The binder covered a surface of ArsD, an arsenical resistance operon repressor from Bacillaceae, where helices and a loop met neighbouring strands and where nonpolar side chains lay among charged ones. All structures and binding effects described here were computed, and none was measured.

Target sequence: MKKKLLVELFPKYLVQSESTECSPQSGCCDTVSNESDAEMQELKQRLLEKFKDQVIVQIYNYQIHLDLVLTQKKLTSILEERGLRAIASNAEKTIQYATPAVIVNGKLLSLATFPRLEEIYQSINDEIMIST

Starting design, a 67-residue minibinder: NSHEAALAKQYFALQRDARIVKRWAREAKAAGSPASRRAYRIFRAILRIILRMRDDVKRELSSASSN

Backbone model:
Amino acid sequence: MKKKLLVELFPKYLVQSESTECSPQSGCCDTVSNESDAEMQELKQRLLEKFKDQVIVQIYNYQIHLDLVLTQKKLTSILEERGLRAIASNAEKTIQYATPAVIVNGKLLSLATFPRLEEIYQSINDEIMIST
Amino acid sequence: NSHEAALAKQYFALQRDARIVKRWAREAKAAGSPASRRAYRIFRAILRIILRMRDDVKRELSSASSN
Repeated sequence: MKKKLLVELFPKYLVQSESTECSPQSGCCDTVSNESDAEMQELKQRLLEKFKDQVIVQIYNYQIHLDLVLTQKKLTSILEERGLRAIASNAEKTIQYATPAVIVNGKLLSLATFPRLEEIYQSINDEIMIST
Repeated sequence: NSHEAALAKQYFALQRDARIVKRWAREAKAAGSPASRRAYRIFRAILRIILRMRDDVKRELSSASSN
């Protein structure tokens, strides 16, 4: 059975540390709303259209606490493994500045920017060729 | 004070991280392969993150020292 390629999409993390609390009348919590989520959903759709069952596309949702923790762990671990301990020591600041990010098959493709679609296609194709 | 000392230590640790990444970026640029060009872009992005964090620490240190 052929292993599917995992593509991990990390939307932009926006910190609203000085944000106003939700109005009692609105009933909402102050949530991070950004274009990065919409762009990531469109990107996922295009990747699934092109690669179909060869890929699994995961978009992390920071309103889910587990997803936020995994994002912090994954991004800081990549930095810490390279010996960059000072940057990795503050996970919240790290993901604040490091997102949006893309990881393809466990390898970092882009950090702090949306990669071009063609770059993601090429990375996936390269990883498929290695696995064949 | 101990808070200021911790901030200063963090500032210099981030400067050390930045020096490491600058070296990696220079080596990747010199190598010139497609894989090395991707690495170069990643190292440049990491460097920007480190410098932003360092600047945050510097601002916090300046605020603490003005008390």

The binder's first helix lay against target L84 and A86, while its second ran from the strands to target K93 and Y97. Each step edited the parent sequence, meaning the best design so far, and was compared with it.

The first step, R52W, replaced a second-helix arginine that rested on target Y97. Predicted target engagement was reduced. Tryptophan still met Y97, but binder D56 no longer lay against that ring, suggesting that the bulky indole disturbed its neighbour.

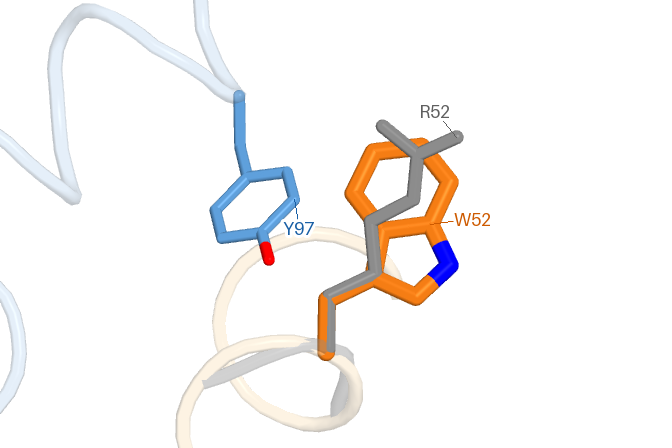
R52W beside target Y97, with the old side chain in gray, the new one in orange and the target in blue. Each close-up shows one of several predicted models, with close polar atoms joined by dashes; the discussion ignores those that don't recur across predictions.

The second step was I42Q/R52L/D56W. Binder I42 had touched target L108 and S110, R52 had touched Y97, and D56 had formed a salt bridge with K93 and a hydrogen bond to Y97. After these edits, the binder showed a predicted loss in affinity. Q42 hydrogen-bonded to target R82 and the L108 backbone, L52 stayed on Y97, and W56 lay against N90 and K93. Losing the aspartate's polar bonds may have mattered, though no edit was isolated.

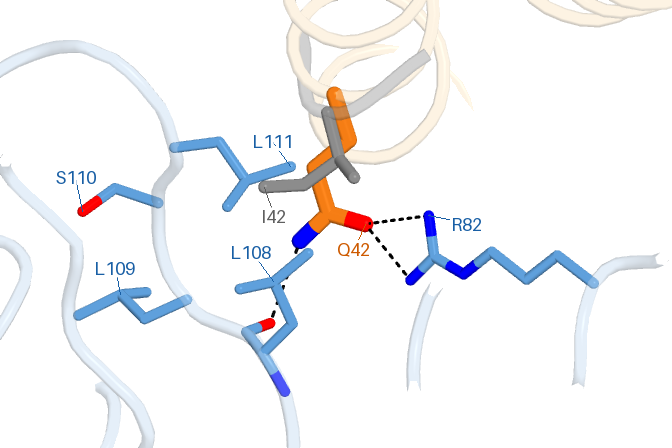
I42Q with target R82, L108, L109, S110 and L111.

I20M/I46N changed a first-helix contact with target L84 and a second-helix contact with L79 and L111. Modelled binding dropped sharply. The variant could not be placed reliably on the target. An amide among leucines would pay to shed water, a plausible but unproven cause.

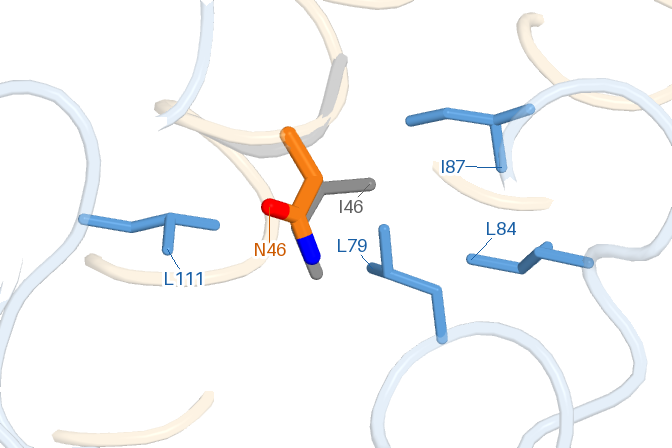
I46N laid onto the parent's pose, with target L79, L84, I87 and L111.

D56N altered only the aspartate bonded to target K93 and Y97. Modelling suggested that the binder lost much of its affinity, and no dependable arrangement emerged. Asparagine has nearly the same shape but no charge, so the salt bridge to K93 was probably important.

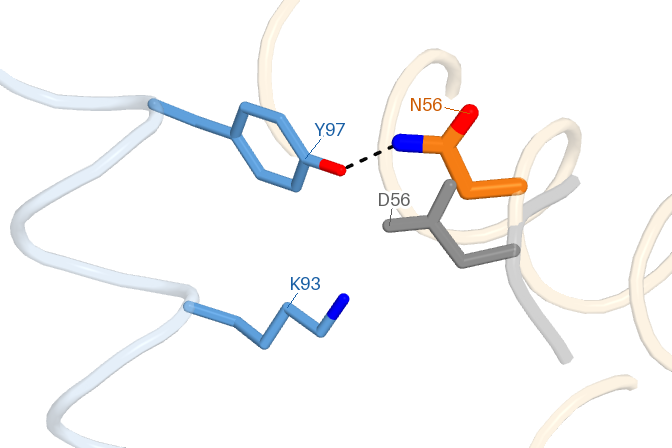
D56N with target K93 and Y97.

Next came D17N/I50L/M53Q. Binder D17 had hydrogen-bonded to the backbone of target A86 and I87, I50 had touched I87, and M53 had reached I87, N90, K93 and Y97. When these edits were introduced, the predicted complex was far weaker. Its geometry was uncertain, and either the lost charge at 17 or the added polarity at 53 could have contributed.

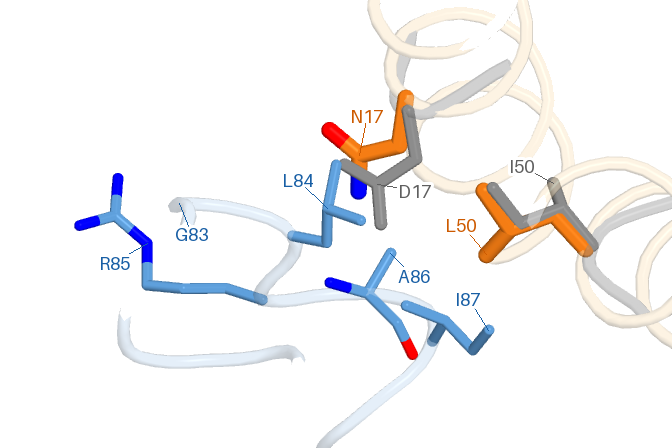
D17N and I50L laid onto the parent's pose, with target G83 through I87.

I46V/R52A shortened the side chains touching target L79 and L111, and Y97, respectively. Per the model, the pair probably impaired recognition severely. V46 kept L79 but no longer reached L111, while A52 still touched Y97. Less nonpolar surface was presumably buried, at one site or both.

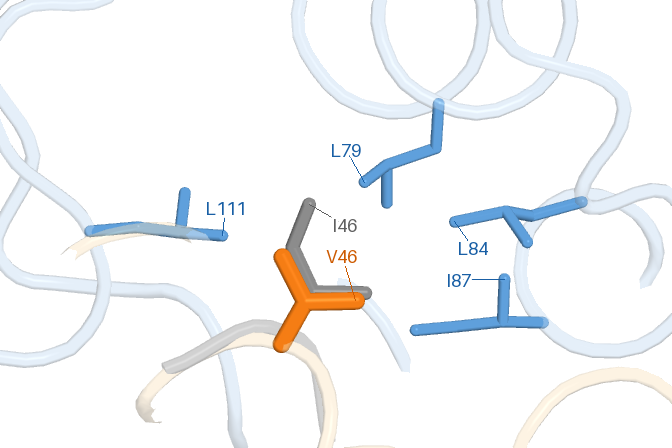
I46V with target L79, L84, I87 and L111.

R52G/D56P replaced two residues that lay against target Y97, including the partner of K93. Predicted engagement was greatly reduced. G52 only grazed Y97, and P56 made no lasting contact. Besides removing the salt bridge, the edits may have destabilised the helix, as glycine and proline often do.

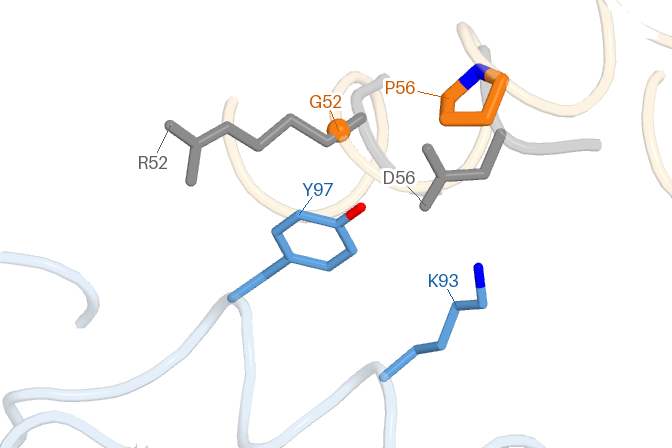
R52G and D56P with target K93 and Y97.

D17E lengthened the first-helix acid that touched target L84 and A86 and bonded to the backbone of A86 and I87. The binder showed a predicted gain in affinity, and this variant became the parent sequence. E17 kept those interactions and added a hydrogen bond to the R85 backbone, although binder I20 lost touch with L84. The extra methylene probably positioned the carboxylate better against the target's backbone amides.

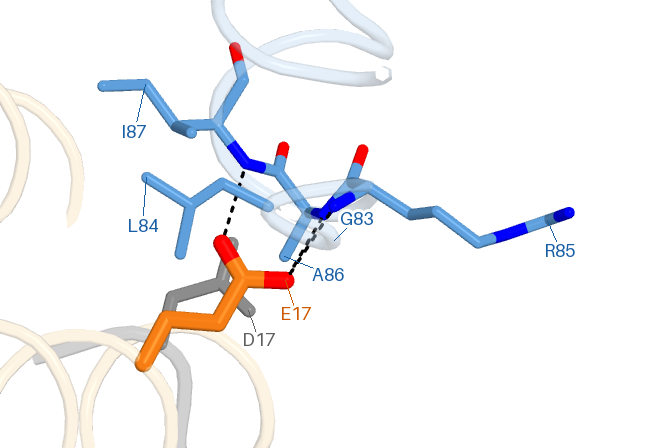
D17E with target G83 through I87.

A13N/V21Y enlarged two first-helix residues, an alanine that brushed target A86 and a valine resting on L84. Binding fell steeply in the model. No trustworthy placement was found. Crowding was a possible explanation, but could not be assigned to either edit.

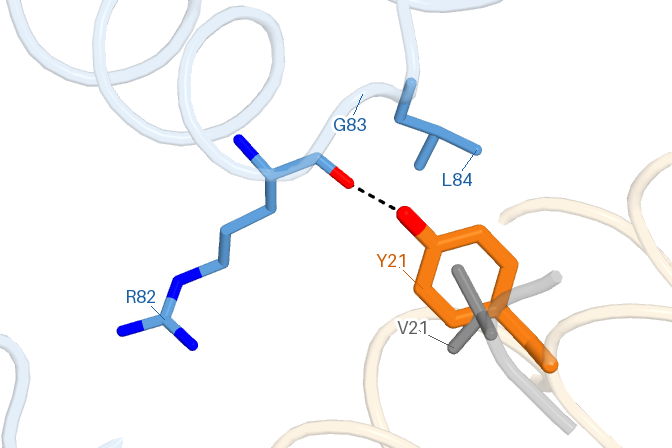
V21Y with target R82, G83 and L84.

L14A trimmed a first-helix leucine that lay against target A86 and I87. Modelling suggested that the binder lost affinity. Alanine scarcely reached A86, and both the E17 hydrogen bond and the binder I49 contact with target I87 disappeared. The leucine thus seemed to help seat the neighbouring interface.

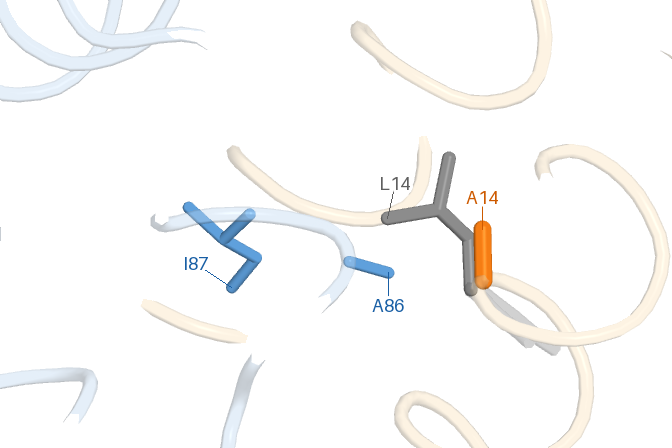
L14A with target A86 and I87.

R52L/M53L changed the arginine on target Y97 and the methionine then touching I87, K93 and Y97. The predicted complex was tighter, and both edits were carried forward. The leucines kept the same partners, while elsewhere binder R41 gained a salt bridge with target E119 and binder L14 lost contact with I87. Leucine favours helices and may have fitted this nonpolar patch with less flexibility. R52L had also appeared in the second step's lower-ranked variant, so its own contribution remained unclear.

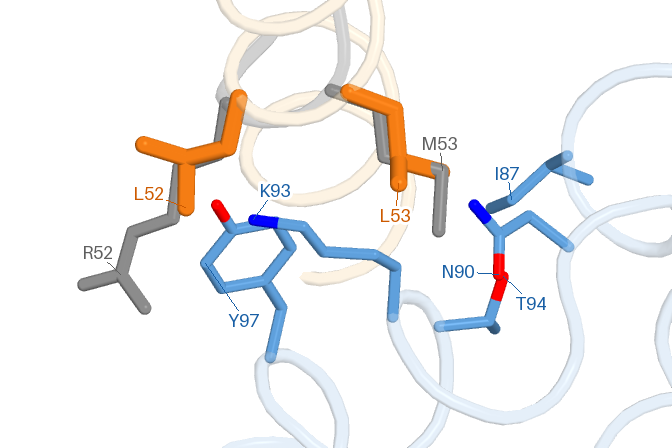
R52L and M53L with target I87, N90, K93, T94 and Y97.

In S33T/I49L/I50G, the loop serine had no persistent target contact, whereas binder I49 touched target I87, Y97, A98 and L111, and I50 touched I87. Per the model, the edits probably enhanced recognition, and all three entered the parent sequence. T33 stayed clear of the target, L49 lay against I87, T94 and Y97, and G50 only skimmed I87. Binder L14 and E17 now also rested on I87, so removing bulk at 50 may have let the first helix settle closer, although no edit was tested alone.

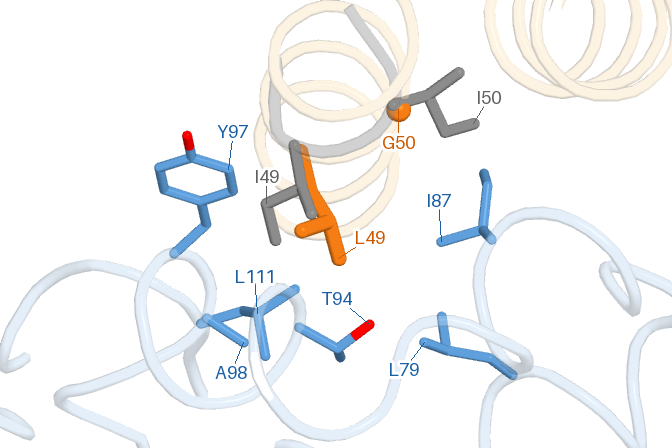
I49L and I50G with target L79, I87, T94, Y97, A98 and L111.

E4L/Q10L/L52I changed a first-helix glutamate away from the interface, a glutamine that brushed target S89, and the leucine on Y97. Predicted engagement was much reduced. The variant had no reliable bound arrangement, and this step alone could not identify the responsible edit.

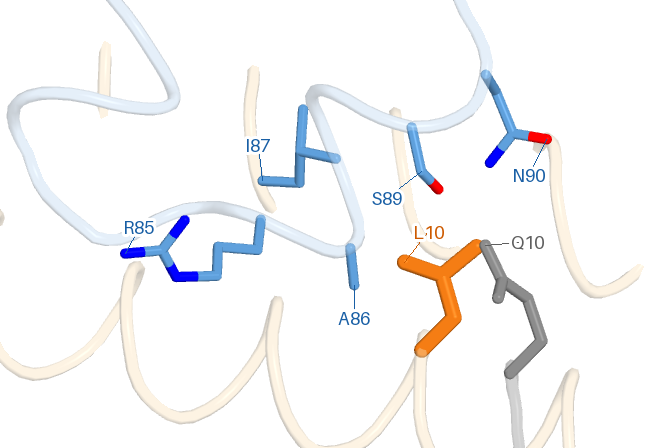
Q10L laid onto the parent's pose, with target R85, A86, I87, S89 and N90.

R44M/S63R altered two second-helix positions without lasting target contacts. Predicted affinity was about level with that of the parent sequence, which was kept. Neither new side chain engaged the target, consistent with the lack of effect.

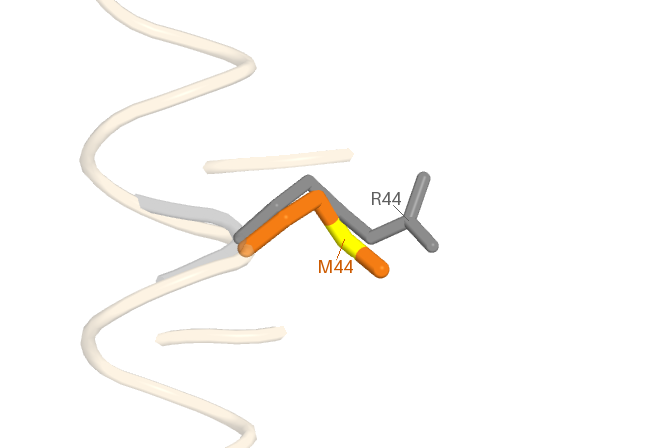
R44M, with no target residue near enough to be drawn.

K22R exchanged a first-helix lysine that lay outside the interface. Modelled binding held steady, and the edit was not adopted. Arginine preserved the charge and likewise found no target partner.

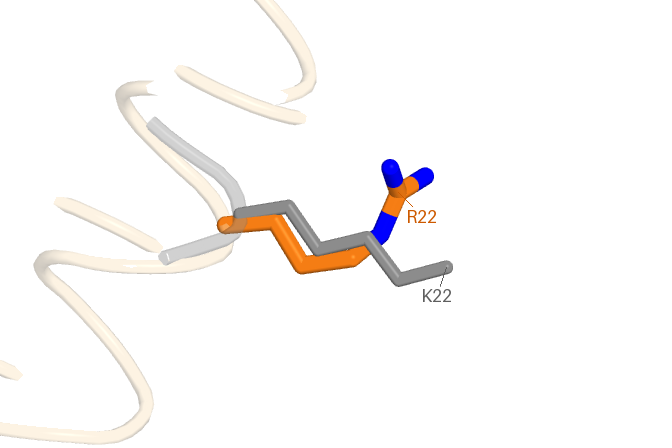
K22R, with no target residue within drawing distance.

Q10L was then made by itself, at the glutamine bordering target S89. Modelling suggested a large loss of affinity, again without a dependable placement. This edit was therefore sufficient to explain the result of E4L/Q10L/L52I. The glutamine's faint contact did not account for so large an effect, though this rim position may favour a polar side chain.

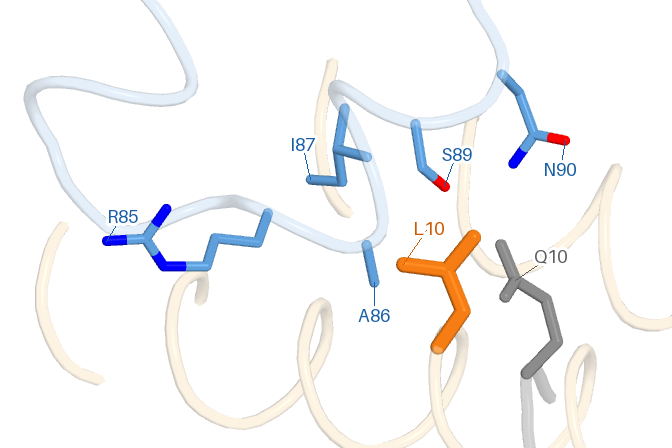
Q10L alone, laid onto the parent's pose, with target R85, A86, I87, S89 and N90.

E27R/L52I reversed a first-helix charge away from the target and changed the leucine on target Y97. The predicted complex was essentially no different in strength, so the parent sequence stood. R27 made no steady contact and I52 still met Y97. Small shifts elsewhere, such as binder I46 gaining target L111 and binder L53 losing Y97, apparently balanced out.

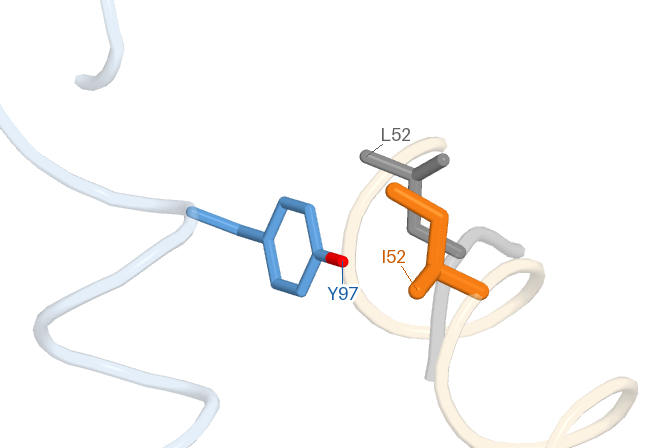
L52I with target Y97.

The best design overall carried D17E/S33T/I49L/I50G/R52L/M53L. It ranked far above the starting design, and its interface was predicted with confidence.

Final sequence: NSHEAALAKQYFALQREARIVKRWAREAKAAGTPASRRAYRIFRAILRLGLLLRDDVKRELSSASSN

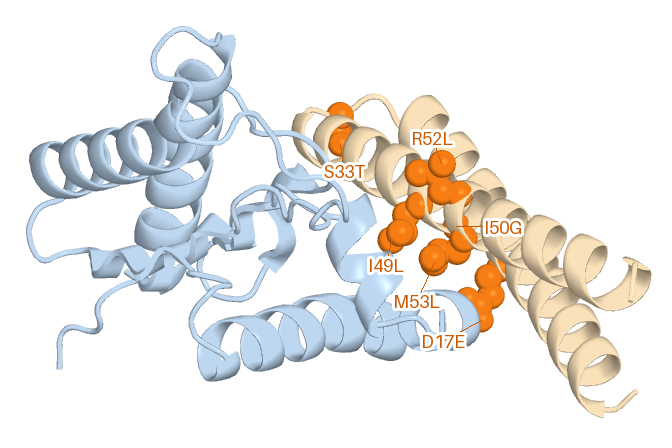
The final complex, with the target in pale blue, the binder in pale orange and side chains that differ from the start as orange spheres.

For this target, the predictions favoured a nonpolar centre held by two acidic anchors. Glutamate at binder position 17 bonded to the backbone of target R85 through I87, and aspartate at 56 paired with target K93 and Y97. Leucines at binder positions 14, 49 and 53 surrounded target I87, with glycine accommodated at 50, and leucine or isoleucine at 52 covered Y97. Binder V21 and W24 lay over target L84, while I42, A45 and I46 covered the strand from L108 to L111 and nearby L79. Binder R38 and R41 formed salt bridges with target D126 and E119, although neither arginine was edited.

The predictions argued against neutralising D56, shrinking L14, or placing tryptophan at 52 or leucine at 10. Evidence from combined edits alone also discouraged a smaller or polar residue at 46, enlarging 13 and 21 together, and helix breakers at 52 and 56. The edits tried at positions 22, 27, 44 and 63, away from the target, made little predicted difference.